The target is a DUF4326 domain-containing protein from Pithoviruses.

Target sequence: MEPDRTPQLTFRIIPKPIILGKCQPPTLINLKGQKNILGPELEKGPSNLIYIGRQMYMGGWKLPKSKWYNPYSVKKYGLASAISCYRLHITNNTNLLDSLSELNGKILACWCHPKLCHGDILIELFNLYVVQYLDDTDQ

Starting nanobody, numbered sequentially along the chain: QVQLVESGGGLVQSGDSLRLSCTASGRISGLLILGWYRQAPGKRRELVADIYRLGLLLYADSVKGRFTISRDNTKDTVYLQMNSLKPEDTAVYYCNAYNLRLRQEYWGKGTQVTVSS

In silico complex, binder last:
């Protein structure tokens, strides 16, 4: 439980999210047992499937590290801290925040669902940042 | 400017319950994530519980099953129900909020919880 909790002091206006088409929060799937159906690079899966995990080249998988991976391992930090620090990781990174709208309509592929993981944070942040921002400004 | 006001702390006996409240006020336009942290003397501030808008709840392992975080969106208020309190729960409890638009984190002044054996 050692991440720096000091917020960045630099303020900036975060850009309005851009959503093409209908606003649809992302969902989660677990990749365990799905390699034959989805392919080792997810190349046989639906076009809205995106990987959100760490680099995975074991078991015949060929998945590079996702920009959405959680750098805080549950083994080292425990589940609650790994997830809390992941939230800070996303919210303190302007590029990742600005990219949350890319998750619109996407199926997030992980290794943990339905168990709690960083994918659940991405869904929460999408709702909070993208959905509520658009609702607040669509008056 | 967000102001966080905690209440409900106090001195209790081991096994007792307390309910902490935190109300956010001021410039609350923006996207807030709310939670509770605590700091015991000589220790680092640690997560107790977070609550997210879609209902995701995070609890530190040390409080699971004993503490319950909840939210009243109509009052911008977050509660921490603390049951089966132990001396090791003795700490200053801080309400925490994060405004996504401003990338700004806010802390309350804290409320002391003291659990005697």

All structures and binding effects here, however plausible, are computed rather than measured.

## Trial 1: position 103

Is R103H expected to increase the nanobody's affinity for the target? Yes, an increase is expected, and this variant becomes the incumbent. In CDR3, Arg103 reaches the target's Ile14, Asn92, Thr94 and Leu97, but also brings a positive charge close to its Arg12. The shorter, mostly neutral histidine rests against target Thr91 and hydrogen-bonds to Asn92, while the binder's Glu105 gains a salt bridge with target Arg87. Relief of charge repulsion probably helps.

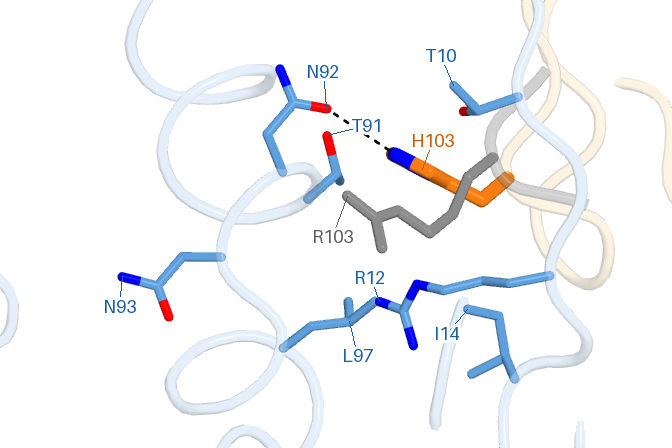
R103H near target Arg12, Thr91 and Asn92, with the old side chain gray, the new one orange and target residues blue. Throughout, dashed lines are the polar contacts of just the one model drawn; the text follows the consensus of the predictions, so the two can differ.

## Trial 2: positions 50, 52, 58 and 100

What does D50N/Y52V/L58M/L100M do to the strength of the complex? It is predicted to weaken it greatly, so the incumbent stays. In the incumbent, Asp50 only grazes target Ser84, but Tyr52 lies against Arg87, Ile121 and Glu124, Leu58 against Ile83, Ser84 and Leu116, and Leu100 against Leu128 and Tyr129. Valine cannot span the same surface as tyrosine, which may matter, but the variant has no reliable modelled placement and no edit can be singled out.

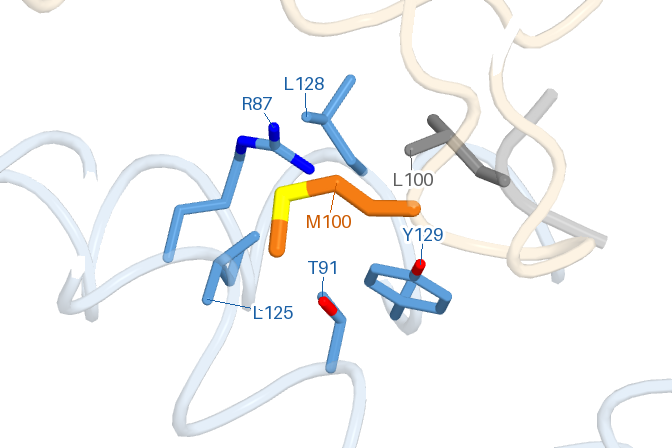
L100M laid onto the incumbent's pose, near target Leu128 and Tyr129.

## Trial 3: positions 54, 56, 58 and 105

Compared with the incumbent, does L54F/L56G/L58Y/E105F improve binding? No, predicted binding declines sharply, and the edits are dropped. The incumbent's CDR2 leucines cover a patch of the target that includes Ile83, Leu116, Ile121 and Ile123. Glycine removes one of these side chains, aromatic rings enlarge the others, and Phe105 cannot keep the salt bridge to target Arg87. Any of these could contribute, and no dependable pose emerges to distinguish them.

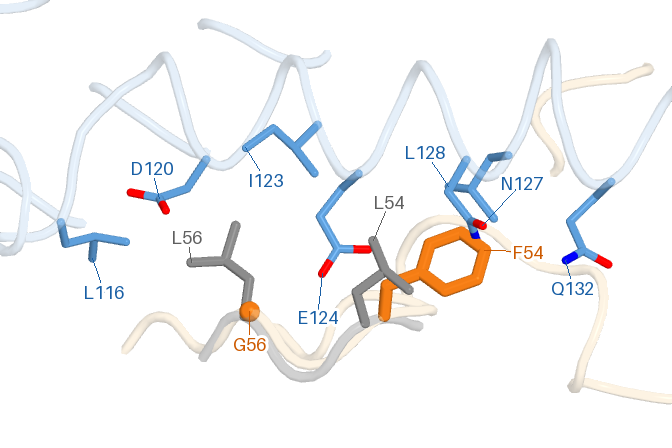
L54F and L56G laid onto the incumbent's pose, near target Leu116, Ile123 and Glu124.

## Trial 4: positions 54, 56, 58 and 101

Does L54R/L56I/L58G/R101N raise, lower or preserve binding? It lowers predicted binding by a wide margin, and the incumbent holds. The same leucines give way to a charge, a beta-branched side chain and a glycine. In CDR3, neutral asparagine cannot reproduce Arg101's salt bridge with target Asp136. Disturbing both loops may be too much, although the variant's position on the target is too uncertain to show new contacts.

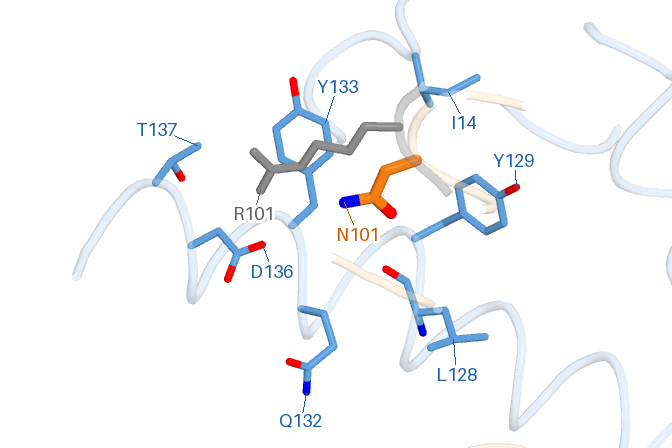
R101N laid onto the incumbent's pose, near target Tyr133 and Asp136.

## Trial 5: positions 54, 98, 99 and 103

Is the L54S/Y98F/N99R/H103R variant going to bind worse? Yes, it is predicted to bind worse and is set aside. Ser54 hydrogen-bonds to target Glu124 but gives up leucine's packing, and Phe98 loses tyrosine's hydrogen bond to target Tyr129. Arg99 brushes target Asp138, where asparagine had no lasting contact. Restoring Arg103 again puts a like charge beside target Arg12, making it a reasonable suspect given trial 1.

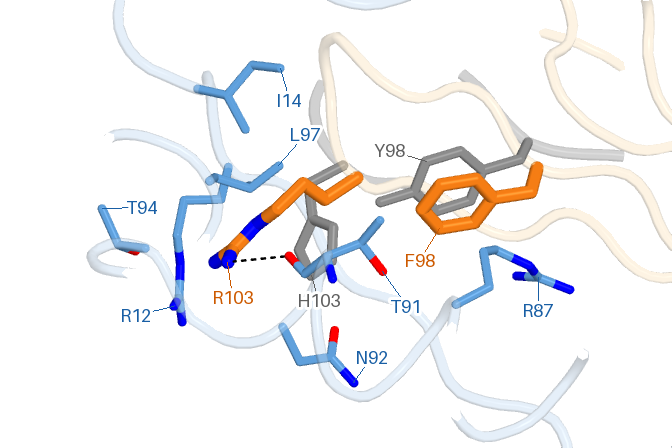
H103R and Y98F near target Arg12, Ile14, Arg87 and Thr91.

## Trial 6: position 98

Should Y98F be prioritized when choosing binders to make? There is no particular reason to: predicted binding is about unchanged, and the incumbent remains. Removing this CDR3 hydroxyl costs the hydrogen bond to target Tyr129, but the ring stays against Thr91 and now also meets Arg87. The hydroxyl appears dispensable, so this edit alone is unlikely to explain trial 5.

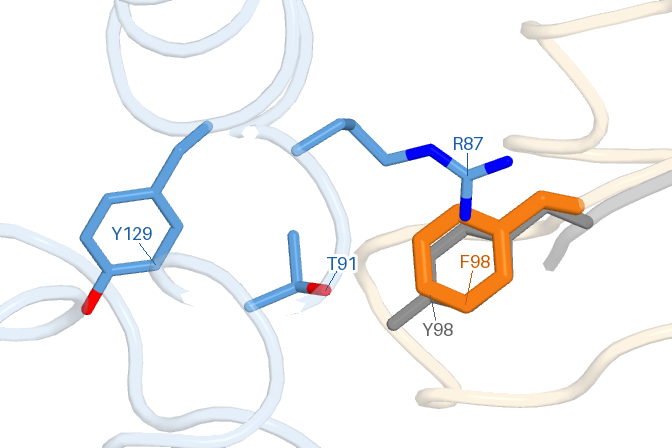
Y98F beside target Arg87, Thr91 and Tyr129.

## Trial 7: positions 50, 55, 101 and 106

Is D50E/G55L/R101L/Y106T expected to increase affinity? No, a large decrease is expected, and nothing is kept. Asp50 and Tyr106 make only glancing contact with the target. Gly55, however, hydrogen-bonds through its backbone to target Glu124, and leucine may not suit that loop shape. Leu101 also lacks the charge to pair with target Asp136. Without a trustworthy pose, these explanations remain tentative.

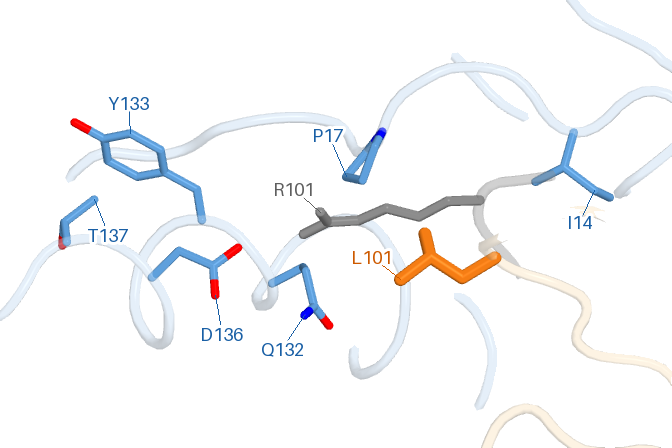
R101L near target Tyr133 and Asp136.

## Trial 8: positions 52 and 54

What does Y52F/L54G do to the strength of the complex? The modelled complex is much weaker, so the incumbent stands. Phe52 retains the ring that lay against target Arg87, Ile121 and Glu124, but lacks its hydroxyl. Gly54 removes the side chain touching target Ile123, Glu124 and Asn127, and may loosen CDR2. The variant finds no convincing placement, leaving the cause unresolved.

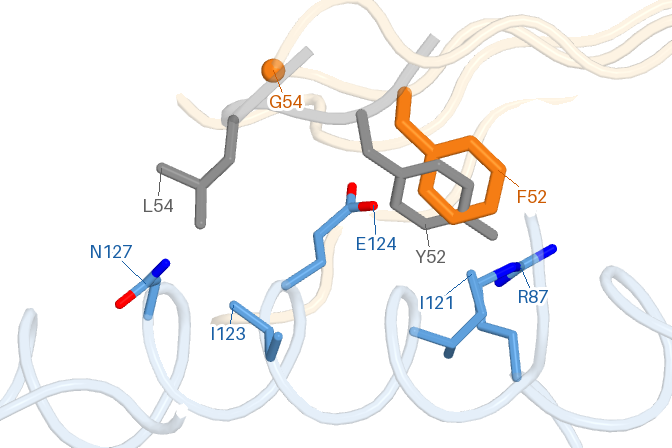
Y52F and L54G near target Arg87, Ile121, Ile123 and Glu124.

## Trial 9: positions 98 and 100

Does Y98F/L100W bind better than the incumbent? Yes, predicted binding improves greatly, and this becomes the new incumbent. Leu100 touches target Leu128 and Tyr129; tryptophan keeps both and extends along the helix to Gln132 and Tyr133. Phe98 nestles against target Arg87, Thr91 and Tyr129. Since Y98F alone made little difference, tryptophan probably supplies the gain by covering more of this largely hydrophobic surface, though the edits could cooperate.

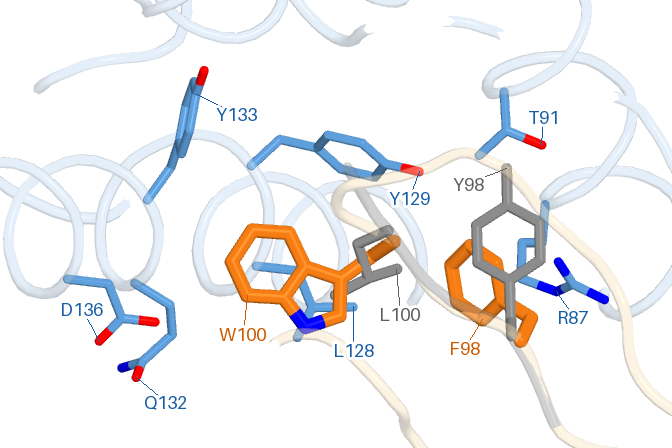
L100W and Y98F near target Thr91, Leu128, Tyr129, Gln132 and Tyr133.

## Trial 10: position 105

Does E105M raise, lower or preserve binding? It lowers predicted binding substantially and is discarded. Glu105 touches target Pro7 and forms a salt bridge with Arg87, whereas uncharged methionine only skims Thr91. The binder shifts, and its CDR2 loses contact with target Asp120, Ile121 and Leu128. This lone edit suggests that the negative charge helps hold the whole nanobody in position.

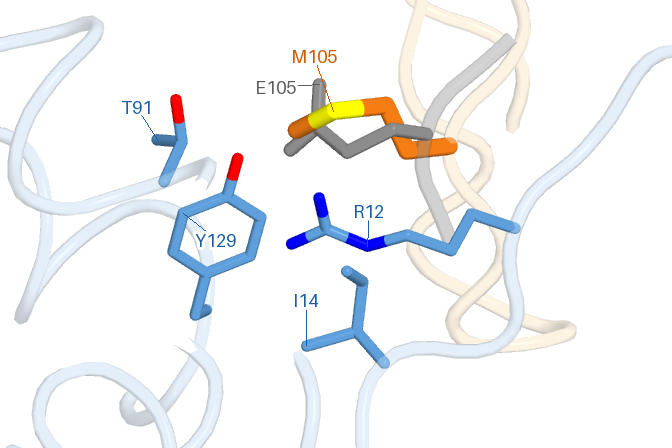
E105M near target Arg12, Thr91 and Tyr129, with the old binder laid onto the new pose.

## Trial 11: position 29

Is the S29R variant going to bind worse? Yes, the prediction is worse, and the incumbent is retained. Neither serine nor arginine at this CDR1 position makes a persistent contact with the target. Elsewhere, Arg53 loses its backbone hydrogen bond to target Glu124, and Leu54 loses contact with target Ile123. The contacts do not explain how the edit produces these effects.

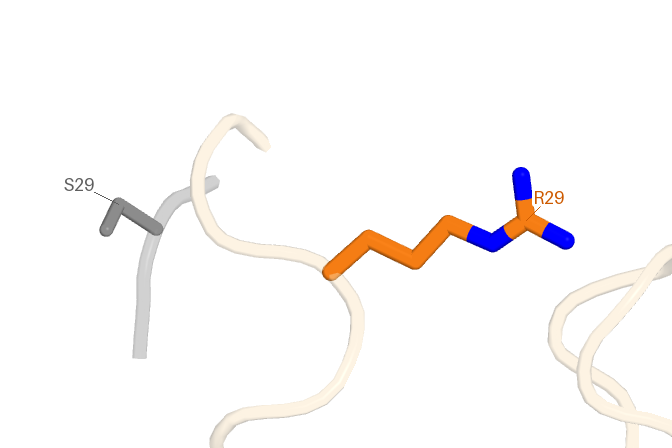
S29R, with the old binder laid onto the new pose and no target residue close enough to draw.

## Trial 12: positions 33 and 54

Should I33V/L54S be prioritized? Not particularly; computed binding is about level, so the incumbent stays. In CDR1, Ile33 has no stable contact, and valine only brushes target Arg87, which the binder's Leu32 now also touches. Ser54 keeps a hydrogen bond to target Glu124 while surrendering leucine's packing, and Leu56 loses target Asp120 and Ile121. Glu105 adds a salt bridge to target Arg5, so gains and losses may cancel.

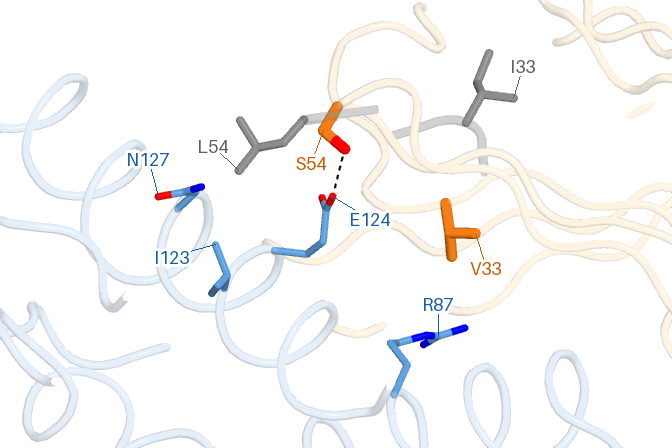
L54S and I33V near target Arg87, Ile123, Glu124 and Asn127.

## Trial 13: positions 52, 54, 102 and 105

Is Y52K/L54F/L102S/E105S expected to increase affinity? No, a steep fall is expected, and the edits are abandoned. Lys52 replaces a ring lying against target Arg87 with a like charge, and Phe54 adds bulk near target Ile123. Leu102 bonds to target Arg12 through its backbone, which serine could in principle still do. No reliable pose is found, but trial 10 makes the loss of Glu105's charge a likely contributor.

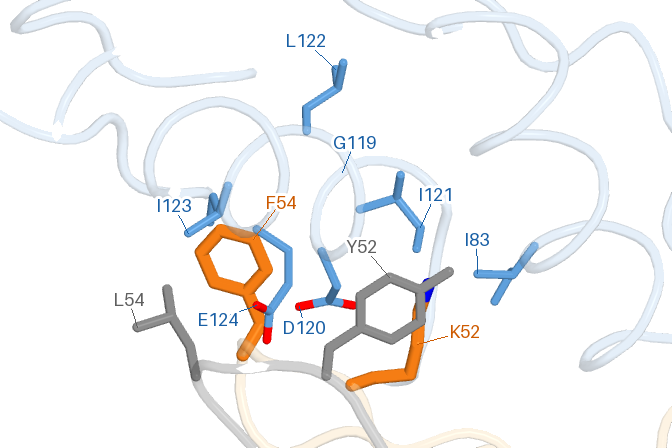
L54F and Y52K laid onto the incumbent's pose, near target Ile121, Ile123 and Glu124.

## Trial 14: positions 30 and 54

What does G30R/L54S do to the strength of the complex? It is predicted to weaken it, leaving the incumbent in place. Arg30 gives CDR1 a salt bridge to target Asp136 where glycine had no regular contact. Ser54 again bonds to target Glu124, and Leu56 again loses target Asp120 and Ile121. Because L54S was tolerated alongside I33V, suspicion falls on G30R, but it is not tested alone. A new salt bridge does not guarantee a gain.

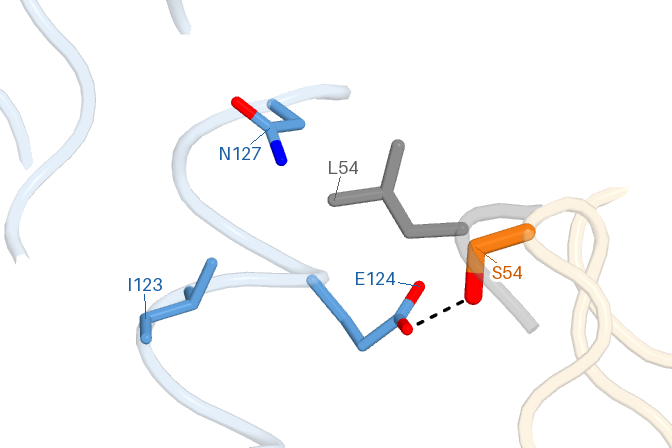
L54S beside target Ile123, Glu124 and Asn127.

## Trial 15: positions 33, 53, 54 and 102

Does I33V/R53H/L54S/L102N improve on the incumbent? Yes, modelled binding improves, and all four edits are kept. Val33 and Ser54 behave as in trial 12. His53 stays against target Leu128 but gives up arginine's hydrogen bonds to Glu124 and Gln132. Asn102 rests on target Phe11, replacing leucine's backbone bond to Arg12, and the binder's Leu32 gains target Arg87 and Leu125. Since I33V/L54S was about neutral, R53H, L102N or their combination with that pair probably accounts for the gain.

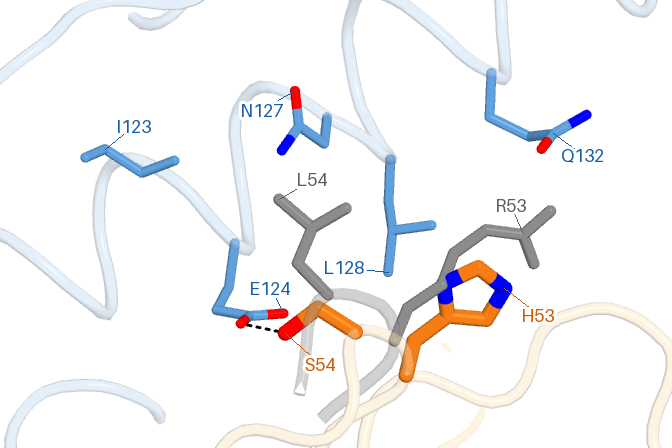
R53H and L54S near target Glu124, Leu128 and Gln132.

## The resulting design

The overall best design is the trial 15 variant, carrying I33V/R53H/L54S/Y98F/L100W/L102N/R103H. It is predicted to bind far better than the starting nanobody, with a confidently modelled interface.

Final sequence: QVQLVESGGGLVQSGDSLRLSCTASGRISGLLVLGWYRQAPGKRRELVADIYHSGLLLYADSVKGRFTISRDNTKDTVYLQMNSLKPEDTAVYYCNAFNWRNHQEYWGKGTQVTVSS

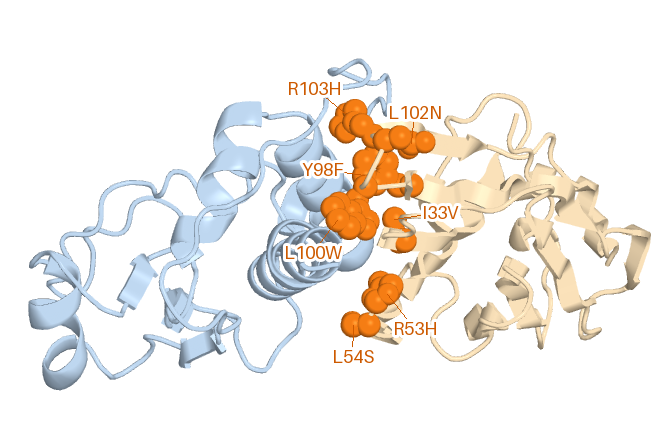
The final complex, with the target pale blue, the binder pale orange and side chains that differ from the start as orange spheres.

## What the target wants

The predictions favor broad nonpolar coverage of the target's helices, supported by well-placed charges. The clearest preferences lie in CDR3: tryptophan at 100 against target Leu128, Tyr129, Gln132 and Tyr133, glutamate at 105 pairing with target Arg5 and Arg87, and histidine rather than arginine at 103 beside target Thr91 and Asn92. Either phenylalanine or tyrosine appears to serve at 98.

They also favor retaining Tyr52, Leu56 and Leu58 over the target surface around Ile83, Leu116 and Ile121, and Arg101 opposite target Asp136, although these were only replaced alongside other edits. Position 54 can accept a serine that bonds to target Glu124. The binder's Leu32 adds packing on target Leu125 and Leu128, and its framework Tyr37 hydrogen-bonds to target Arg5 and Ser84.

The predictions argue against removing the charge at 105, placing arginine near target Arg12 or at CDR1 position 29 (and perhaps 30), and replacing several of Tyr52, Leu54, Leu56 and Leu58 together.